The target is a DUF669 domain-containing protein from a candidate bacterial phylum, possibly just one domain of it: MPIIVKVTEAEIQEPIPEGLYKATVIAVEESTGNFGDYLKFRFEIIDGEQKGVSRTLVASKKIKVSSTGKTSKLYGIIKALTKVEPVMDDDFDVESLKGKACQILVKNGPTKDGITYQNITDVMPL

The starting binder is this nanobody, numbered straight along its chain rather than by an antibody scheme: QVQLVESGGGLVQPGGRLRLSCAASGFTLYYYLVQWYRQSPGTERELVAAISILLDDDDYGDSVKGRFTISRDNAKTTVYLEMNSLKPEDTATYYCSAKDKKKDYWGRGTQVTVSS

Predicted complex (target, then binder):
């Protein structure tokens, strides 16, 4: 049975300083929202003063490169975590990404309804 | 006061192009599914294109795929619909919506007429 989680529910967490953090993928969940199916990645910071803090990154399930050469979020996440170029439109096993290490760039995002969220804006290899 | 405002419609010849804008006033489009719909008199409203800035993804209705492109500005307060190779059957009132789980904002529409 697929797990259905609505996209619009945001969790408010105490902010941490913007910047790069070493992290591992601790969960990958499928969810369904108004735009169809998407993936929800949970990263946990593994060292420094913010060790144990987690942040979520959402991405569409598409592994693709646009006509202008821009890669999809999922393409970039897989590349950073595996250090291998993913195959477009591949049936990639995203569960295999759990436990892999990376760097995440945490930045303050746009305000919605008076709330400022922190977003992961980049995922890079160690 | 929050609102969506469409602009950029007009009269154009077959084969022409137009760029529609959907401007959010008082809020960001970053967290919303933004959709373009169109409706001609006597027809049902048709989904034309959709974009999720957060998910970094877009999609198109079959009748416009390859001809229309949806995009957004850097401030994430405006979404565009670039319409190329326009046909008479593209004639309609075009509406922009922005929705999440709780909210469903709509603009008042902008008219596009494709006629020689």
């Amino acid at each position: 049975m697929p797990i259905i989680v609505k996209v619009t529910e945001a969790e408010i967490q105490e902010p941490i300083p913007e910047g790069l953090y070493k992290a591992t993928v601790i969960a990958v969940e499928e969810s369904t929202g108004n735009f169809g199916d998407y993936l929800k990645f949970r990263f946990e910071i593994i060292d420094g003063e913010q060790k144990g803090v987690s942040r979520t990154l959402v991405a569409s399930k598409k592994i693709k490169v646009s006509s202008t050469g821009k890669t999809s979020k999922l393409y970039g996440i897989i590349k950073a975590l595996t250090k291998v170029e993913p195959v477009m439109d591949d049936d990639f096993d995203v569960e295999s990404l759990k436990g892999k290490a990376c760097q995440i760039l945490v930045k303050n995002g746009p305000t919605k309804d008076g709330i400022t969220y922190q977003n992961i804006t980049d995922v890079m290899p160690l | 006061q929050v609102q969506l405002v469409e602009s950029g419609g007009g009269l154009v010849q077959p084969g022409g192009r137009l760029r529609l804008s959907c401007a959010a006033s008082g809020f960001t489009l970053y967290y919303y599914l933004v959709q373009w719909y169109r409706q001609s008199p006597g027809t049902e409203r048709e989904l034309v294109a959709a974009i999720s800035i957060l998910l970094d993804d877009d999609d198109y209705g079959d009748s416009v795929k390859g001809r229309f492109t949806i995009s957004r500005d850097n401030a994430k307060t405006t979404v565009y619909l670039e319409m190329n190779s326009l046909k008479p059957e593209d004639t309609a009132t075009y509406y922009c919506s922005a929705k999440d789980k709780k909210k469903d904002y709509w603009g008042r529409g902008t008219q596009v007429t494709v006629s020689s």

The site is made largely of target loops. Asn34 and Phe35 lie near strand residues Tyr38, Val58 and Ala59, with Ser60 and several lysines alongside, and this region faces mainly the nanobody's CDR2. Another target loop, from Pro110 to Asp113, meets CDR1 and CDR3. Every structure and binding effect we discuss is computed, and none is an experimental result. Each round edits the best design so far, which we call the baseline.

We begin with Y32L and D57Y. In CDR1, Tyr32 rests against the target's Lys112. In CDR2, Asp57 touches target Phe35 and Ser60 and forms salt bridges with Lys62 and Lys64. The pair is predicted to impair binding. The variant cannot be placed reliably on the target, and losing an acid beside those lysines is a plausible cause, though either edit could be responsible.

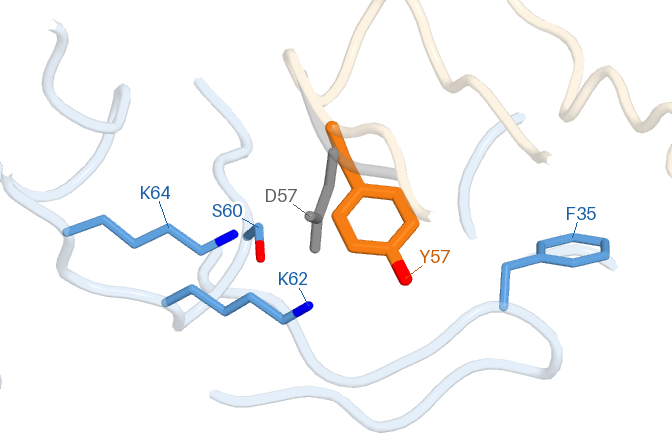
D57Y beside target Phe35, Ser60, Lys62 and Lys64, with the old side chain in gray, the new one in orange and target residues in blue. Only one of the repeated predictions is pictured each time, with dashes for its possible hydrogen bonds; some don't hold up in repeat predictions, and the text doesn't count them.

Round two combines I51L and L55D in CDR2. Ile51 only grazes the target's Phe35, while Leu55 nestles among Phe35, Tyr38, Val58 and Ala59. These edits are predicted to diminish binding, and no dependable complex emerges. A carboxylate would be costly to bury in that hydrophobic patch, but we cannot separate its effect from that of I51L.

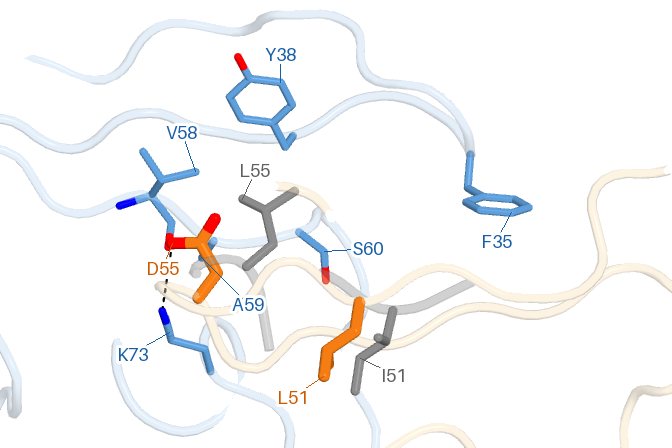
L55D and I51L with target Phe35, Tyr38, Val58, Ala59, Ser60 and Lys73.

Next, D57F alone replaces the aspartate that pairs with target Lys62 and Lys64. It is predicted to impair binding, again leaving the placement uncertain. Neither aromatic tried here can form a salt bridge, which suggests that charge matters more than added bulk near the target's Phe35.

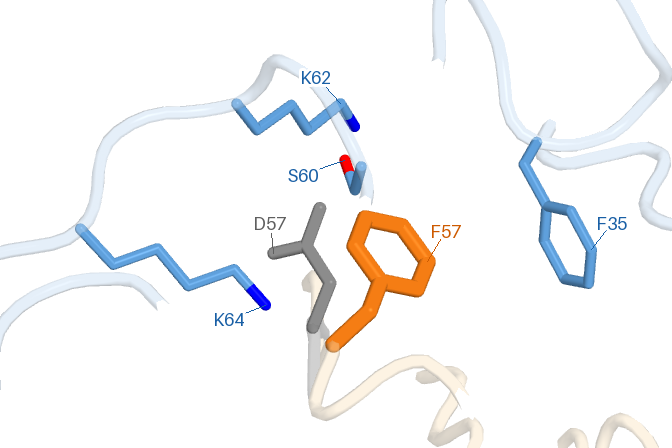
D57F near target Phe35, Ser60, Lys62 and Lys64.

Round four is T28L, where the CDR1 threonine leans on the target's Pro110. Predicted binding is essentially unchanged, so the baseline stays. Leucine touches the same proline, and its extra hydrophobic surface apparently adds little.

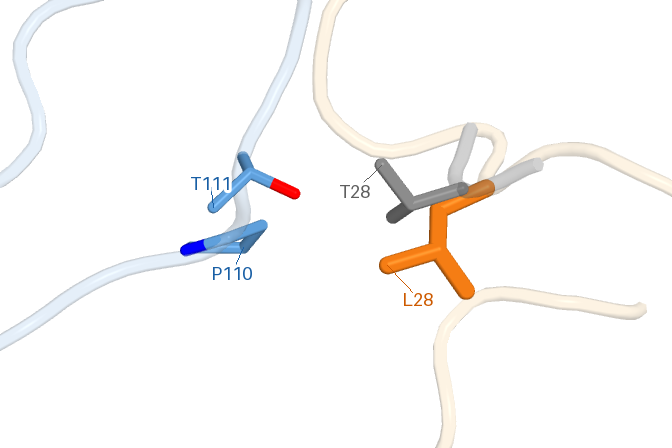
T28L beside target Pro110 and Thr111.

Now take I51E, at the isoleucine that just brushes target Phe35. This edit is predicted to diminish binding sharply, and the complex becomes uncertain. So faint a contact hardly explains that. This position usually faces a nanobody's core, where a charge could disturb the support for CDR2.

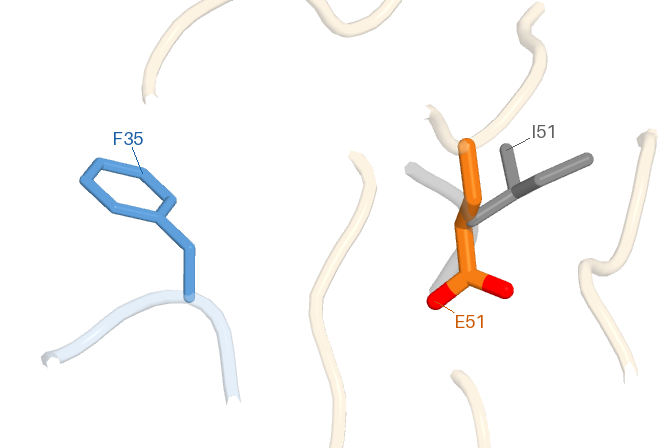
I51E with the target's Phe35.

In round six we have L54E. Leu54 of CDR2 lies against the target's Val58 and makes a backbone hydrogen bond with Lys73. The edit is predicted to improve binding, and it enters the baseline. Glutamate keeps both interactions, while the nanobody's Tyr31 slips off target Tyr117. The contacts don't explain the gain, although an acid may suit these lysine-rich surroundings.

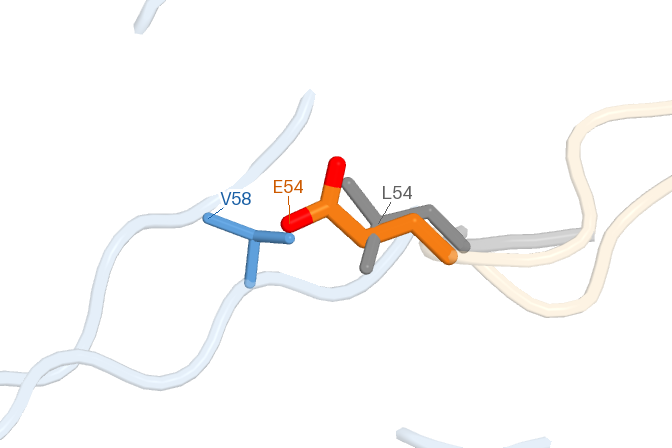
L54E next to the target's Val58.

Then comes L33A, shortening a CDR1 leucine that touches the target's Asn34 and Phe35. This is predicted to boost binding, and we carry it forward with Glu54. Alanine still reaches both residues, and the nanobody's Ala50 regains a contact with Phe35 that it had at the start. A smaller side chain probably lets that ring settle in more comfortably.

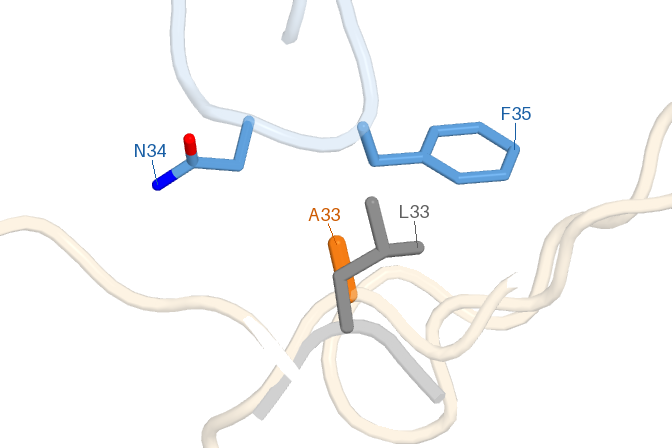
L33A with target Asn34 and Phe35.

Round eight pairs T28S with Y30F, at two CDR1 residues that meet the target's Pro110. Together they are predicted to improve binding, so both join the baseline. Serine and phenylalanine each stay against the proline. Trimming a methyl and a hydroxyl may refine the fit, but the contacts reveal no clear cause, and neither edit can claim the credit alone.

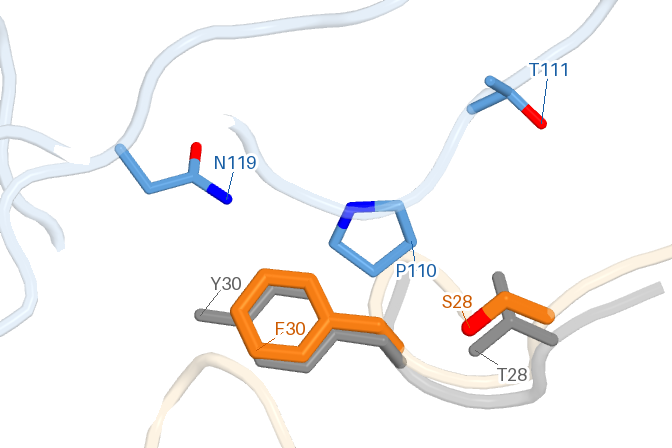
Y30F and T28S near target Pro110, Thr111 and Asn119.

We turn to Y31D and K101R. Tyr31 of CDR1 now lies against target Pro110, Lys112 and Tyr117, with hydrogen bonds to the Pro110 backbone and to Asn119. Lys101 of CDR3 scarcely reaches the target's Asn34. The combination is predicted to impair binding severely. With no trustworthy complex to inspect, we suspect the loss of the well-connected tyrosine, though the arginine may contribute.

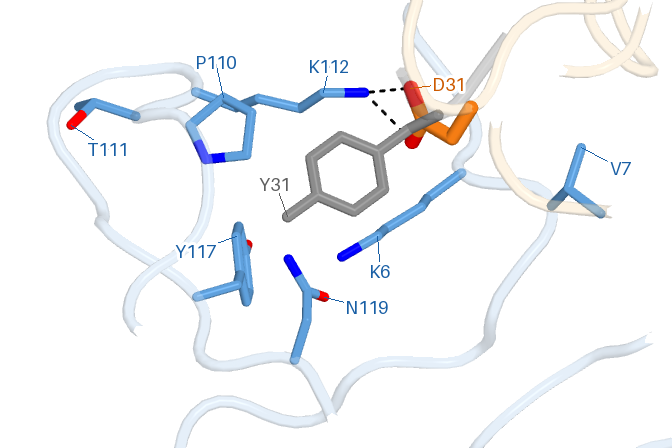
Y31D among target Lys6, Val7, Pro110, Thr111, Lys112, Tyr117 and Asn119.

Round ten brings E54Y and D100E. Glu54 contacts the target's Val58 and Lys73, while Asp100 of CDR3 has a backbone hydrogen bond with target Asn34 and a salt bridge to Lys112. These edits are predicted to diminish binding greatly. Tyr54 keeps its predecessor's contacts, and Glu100 keeps the bridge, but it loses the Asn34 bond and approaches the target's Asp113. The nanobody shifts, Tyr32 leaves target Lys112, and Leu55 loses a backbone hydrogen bond with target Ser60. Repulsion between the acids, or bulk at position 54, could be to blame.

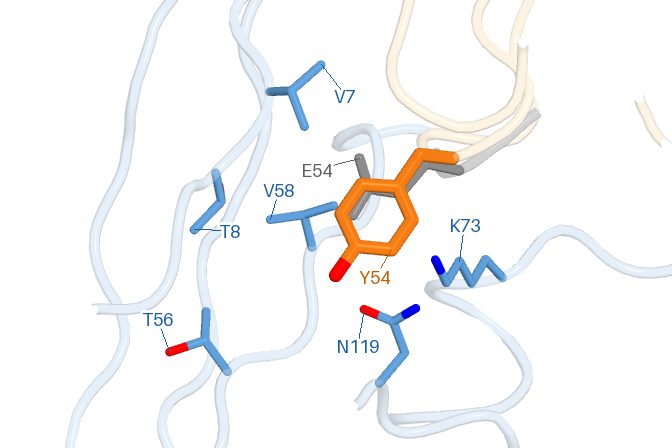
E54Y with target Val7, Thr8, Thr56, Val58, Lys73 and Asn119.

The next edit is D58F, at a CDR2 aspartate that has a backbone hydrogen bond with the target's Lys62. It is predicted to impair binding heavily, and no convincing arrangement is found. A backbone bond alone doesn't account for this. Perhaps the aspartate shapes the loop, or its charge complements the nearby target lysines.

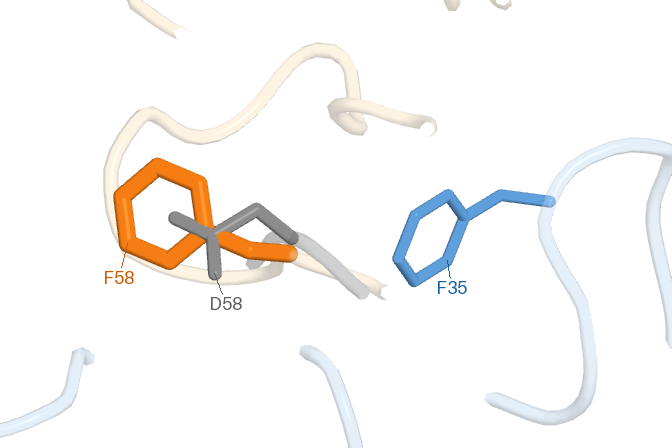
D58F, laid onto the baseline's pose, with the target's Phe35.

Round twelve tries Y31R, replacing the ring that meets target Pro110, Lys112, Tyr117 and Asn119. This is predicted to diminish binding substantially. Of the tyrosine's interactions, arginine retains only the hydrogen bond to Asn119. Elsewhere, the nanobody's Tyr32 and Lys99 lose touch with target Lys112 and Asn34 respectively, and the bond from Leu55 to target Ser60 goes. The flat ring seems to brace the wider interface.

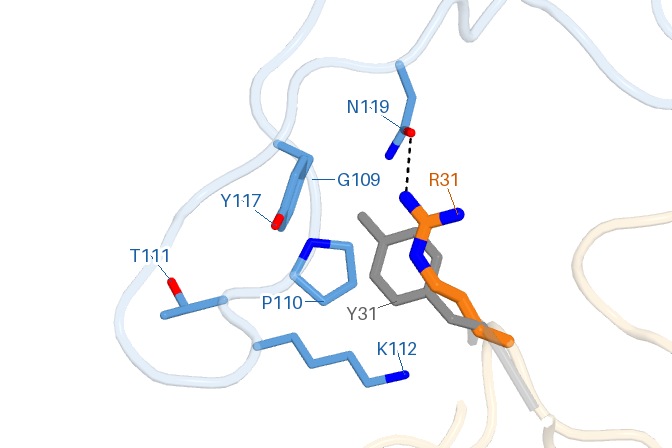
Y31R with target Gly109, Pro110, Thr111, Lys112, Tyr117 and Asn119.

In CDR3, we now combine K99R and D100N. Lys99 sits against the target's Asn34, and Asp100 links to Asn34 and Lys112. The two edits are predicted to impair binding. Arg99 makes only glancing contact, and Asn100 keeps the backbone bond but cannot form the salt bridge. The nanobody's Tyr32 also comes off Lys112, so a looser hold on that target lysine is a likely contributor.

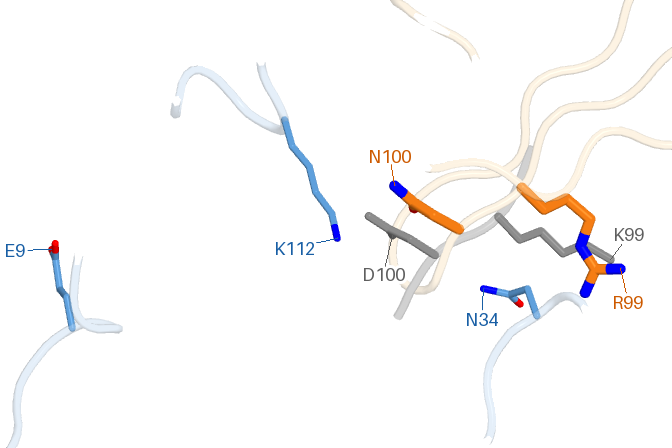
D100N and K99R near target Glu9, Asn34 and Lys112.

Round fourteen, Y31F, removes just the hydroxyl from the tyrosine that hydrogen-bonds to target Pro110 and Asn119. The edit is predicted to diminish binding. The ring still meets Pro110, Lys112 and Tyr117, but the hydrogen bonds vanish, and the nanobody's Ser28 leaves the proline. Set beside the larger loss with arginine, this suggests that the ring does much of the work and the hydroxyl adds to it.

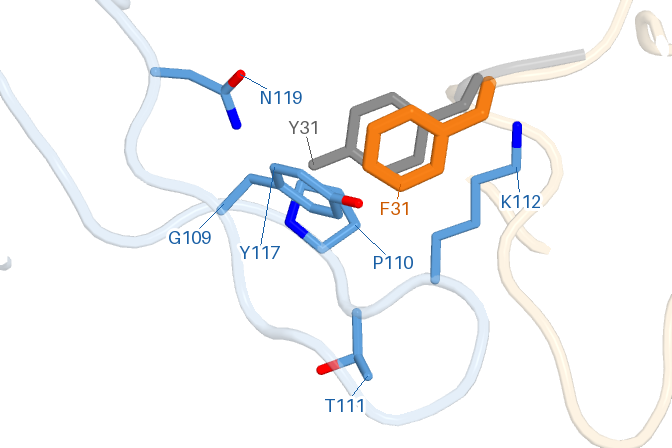
Y31F with target Gly109, Pro110, Thr111, Lys112, Tyr117 and Asn119.

Consider next F30M and K102L. Phe30 rests on the target's Pro110, and Lys102 of CDR3 lightly brushes target Glu9. This pairing is predicted to impair binding. Methionine still touches the proline, while leucine finds no lasting partner. An aromatic ring may suit proline better, or the lysine may have offered a weak attraction to Glu9.

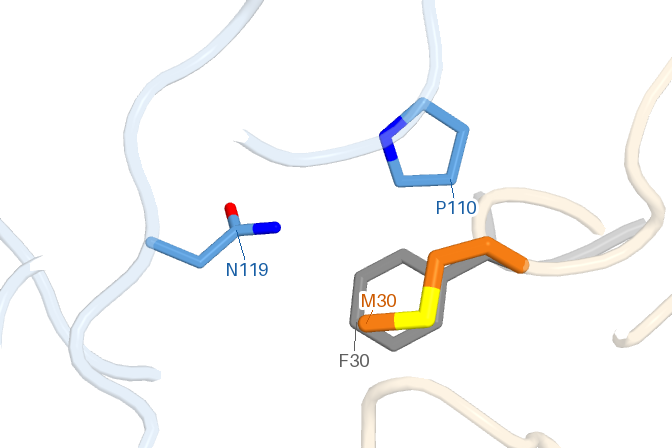
F30M beside target Pro110 and Asn119.

Round sixteen joins D100N with K101L. Asp100 supplies the salt bridge to target Lys112, and Lys101 skims target Asn34. Together the edits are predicted to diminish binding markedly. Leu101 stays just as peripheral, and Asn100 keeps its backbone bond to Asn34, but the bridge and Tyr32's contact with Lys112 disappear again. That recurrence points toward the aspartate's charge, although D100N is never tested alone.

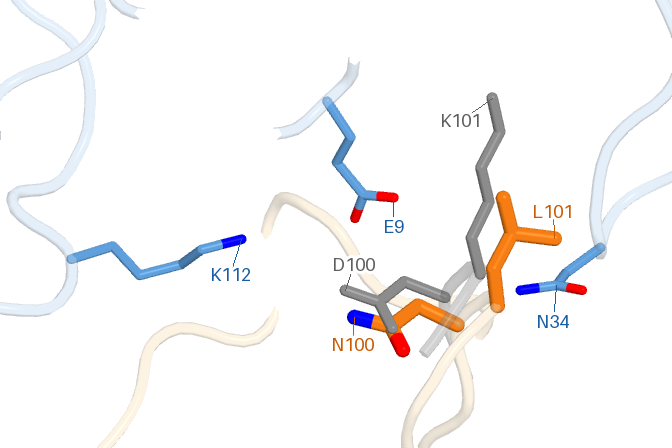
D100N and K101L near target Glu9, Asn34 and Lys112.

With L55K, we change the leucine that sits among target Phe35, Tyr38, Val58 and Ala59 and bonds backbone to backbone with Ser60. The edit is predicted to impair binding drastically, leaving no reliable placement. Lysine here, like aspartate earlier, brings a charge to a greasy patch that probably cannot accommodate either sign.

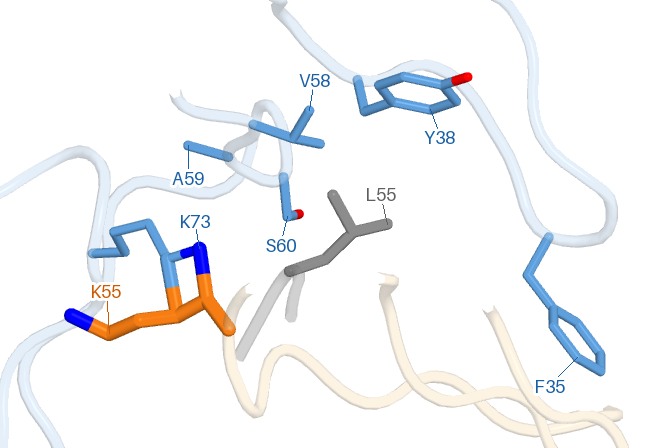
L55K among target Phe35, Tyr38, Val58, Ala59, Ser60 and Lys73.

Round eighteen makes A33N and E54L. Ala33 touches the target's Asn34 and Phe35, and Glu54 meets its Val58 and Lys73. The pair is predicted to diminish binding by a wide margin. Both new residues keep those contacts, and the nanobody's Phe30 reaches target Asn119. However, Leu55 loses its bond to target Ser60, and Lys99 leaves target Asn34. Renewed bulk at position 33 and the lost acid at 54 may both matter, in keeping with the earlier single edits.

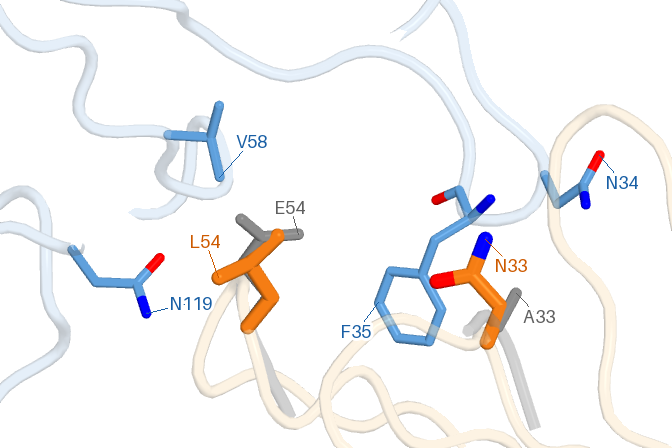
E54L and A33N with target Asn34, Phe35, Val58 and Asn119.

The best design overall is therefore the baseline from round eight, carrying T28S, Y30F, L33A and L54E. It is predicted to improve binding greatly over the start, with moderate confidence in the modelled interface.

Here is its sequence: QVQLVESGGGLVQPGGRLRLSCAASGFSLFYYAVQWYRQSPGTERELVAAISIELDDDDYGDSVKGRFTISRDNAKTTVYLEMNSLKPEDTATYYCSAKDKKKDYWGRGTQVTVSS

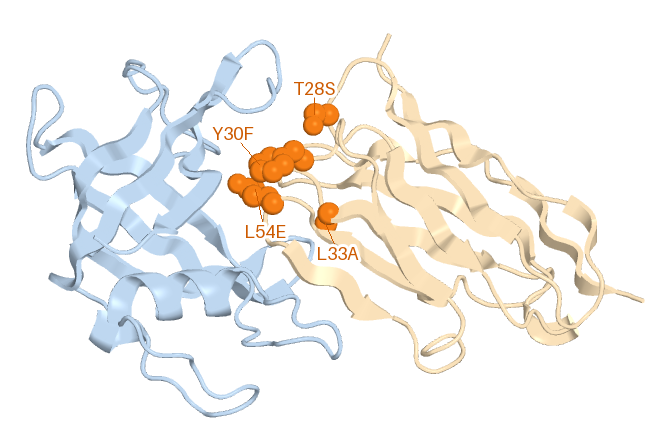
The whole final complex, with the target in pale blue, the nanobody in pale orange and the side chains that differ from the start as orange spheres.

So what does this target want from a binder? The predictions favor a hydrophobic Leu55 in the patch around the target's Phe35, with a small Ala33 leaving that ring room. They favor Tyr31, with both ring and hydroxyl, against the target's Pro110 loop and Asn119. They also favor acids at nanobody positions 54, 57 and 58, on the side facing the target's lysines. On evidence from paired edits only, they support Asp100 opposite target Lys112, and Ser28 with Phe30 beside target Pro110. The changes they argue against are charges at nanobody positions 31, 51 and 55, aromatic rings in place of the CDR2 acids, and probably a longer acid at 100 that approaches the target's Asp113.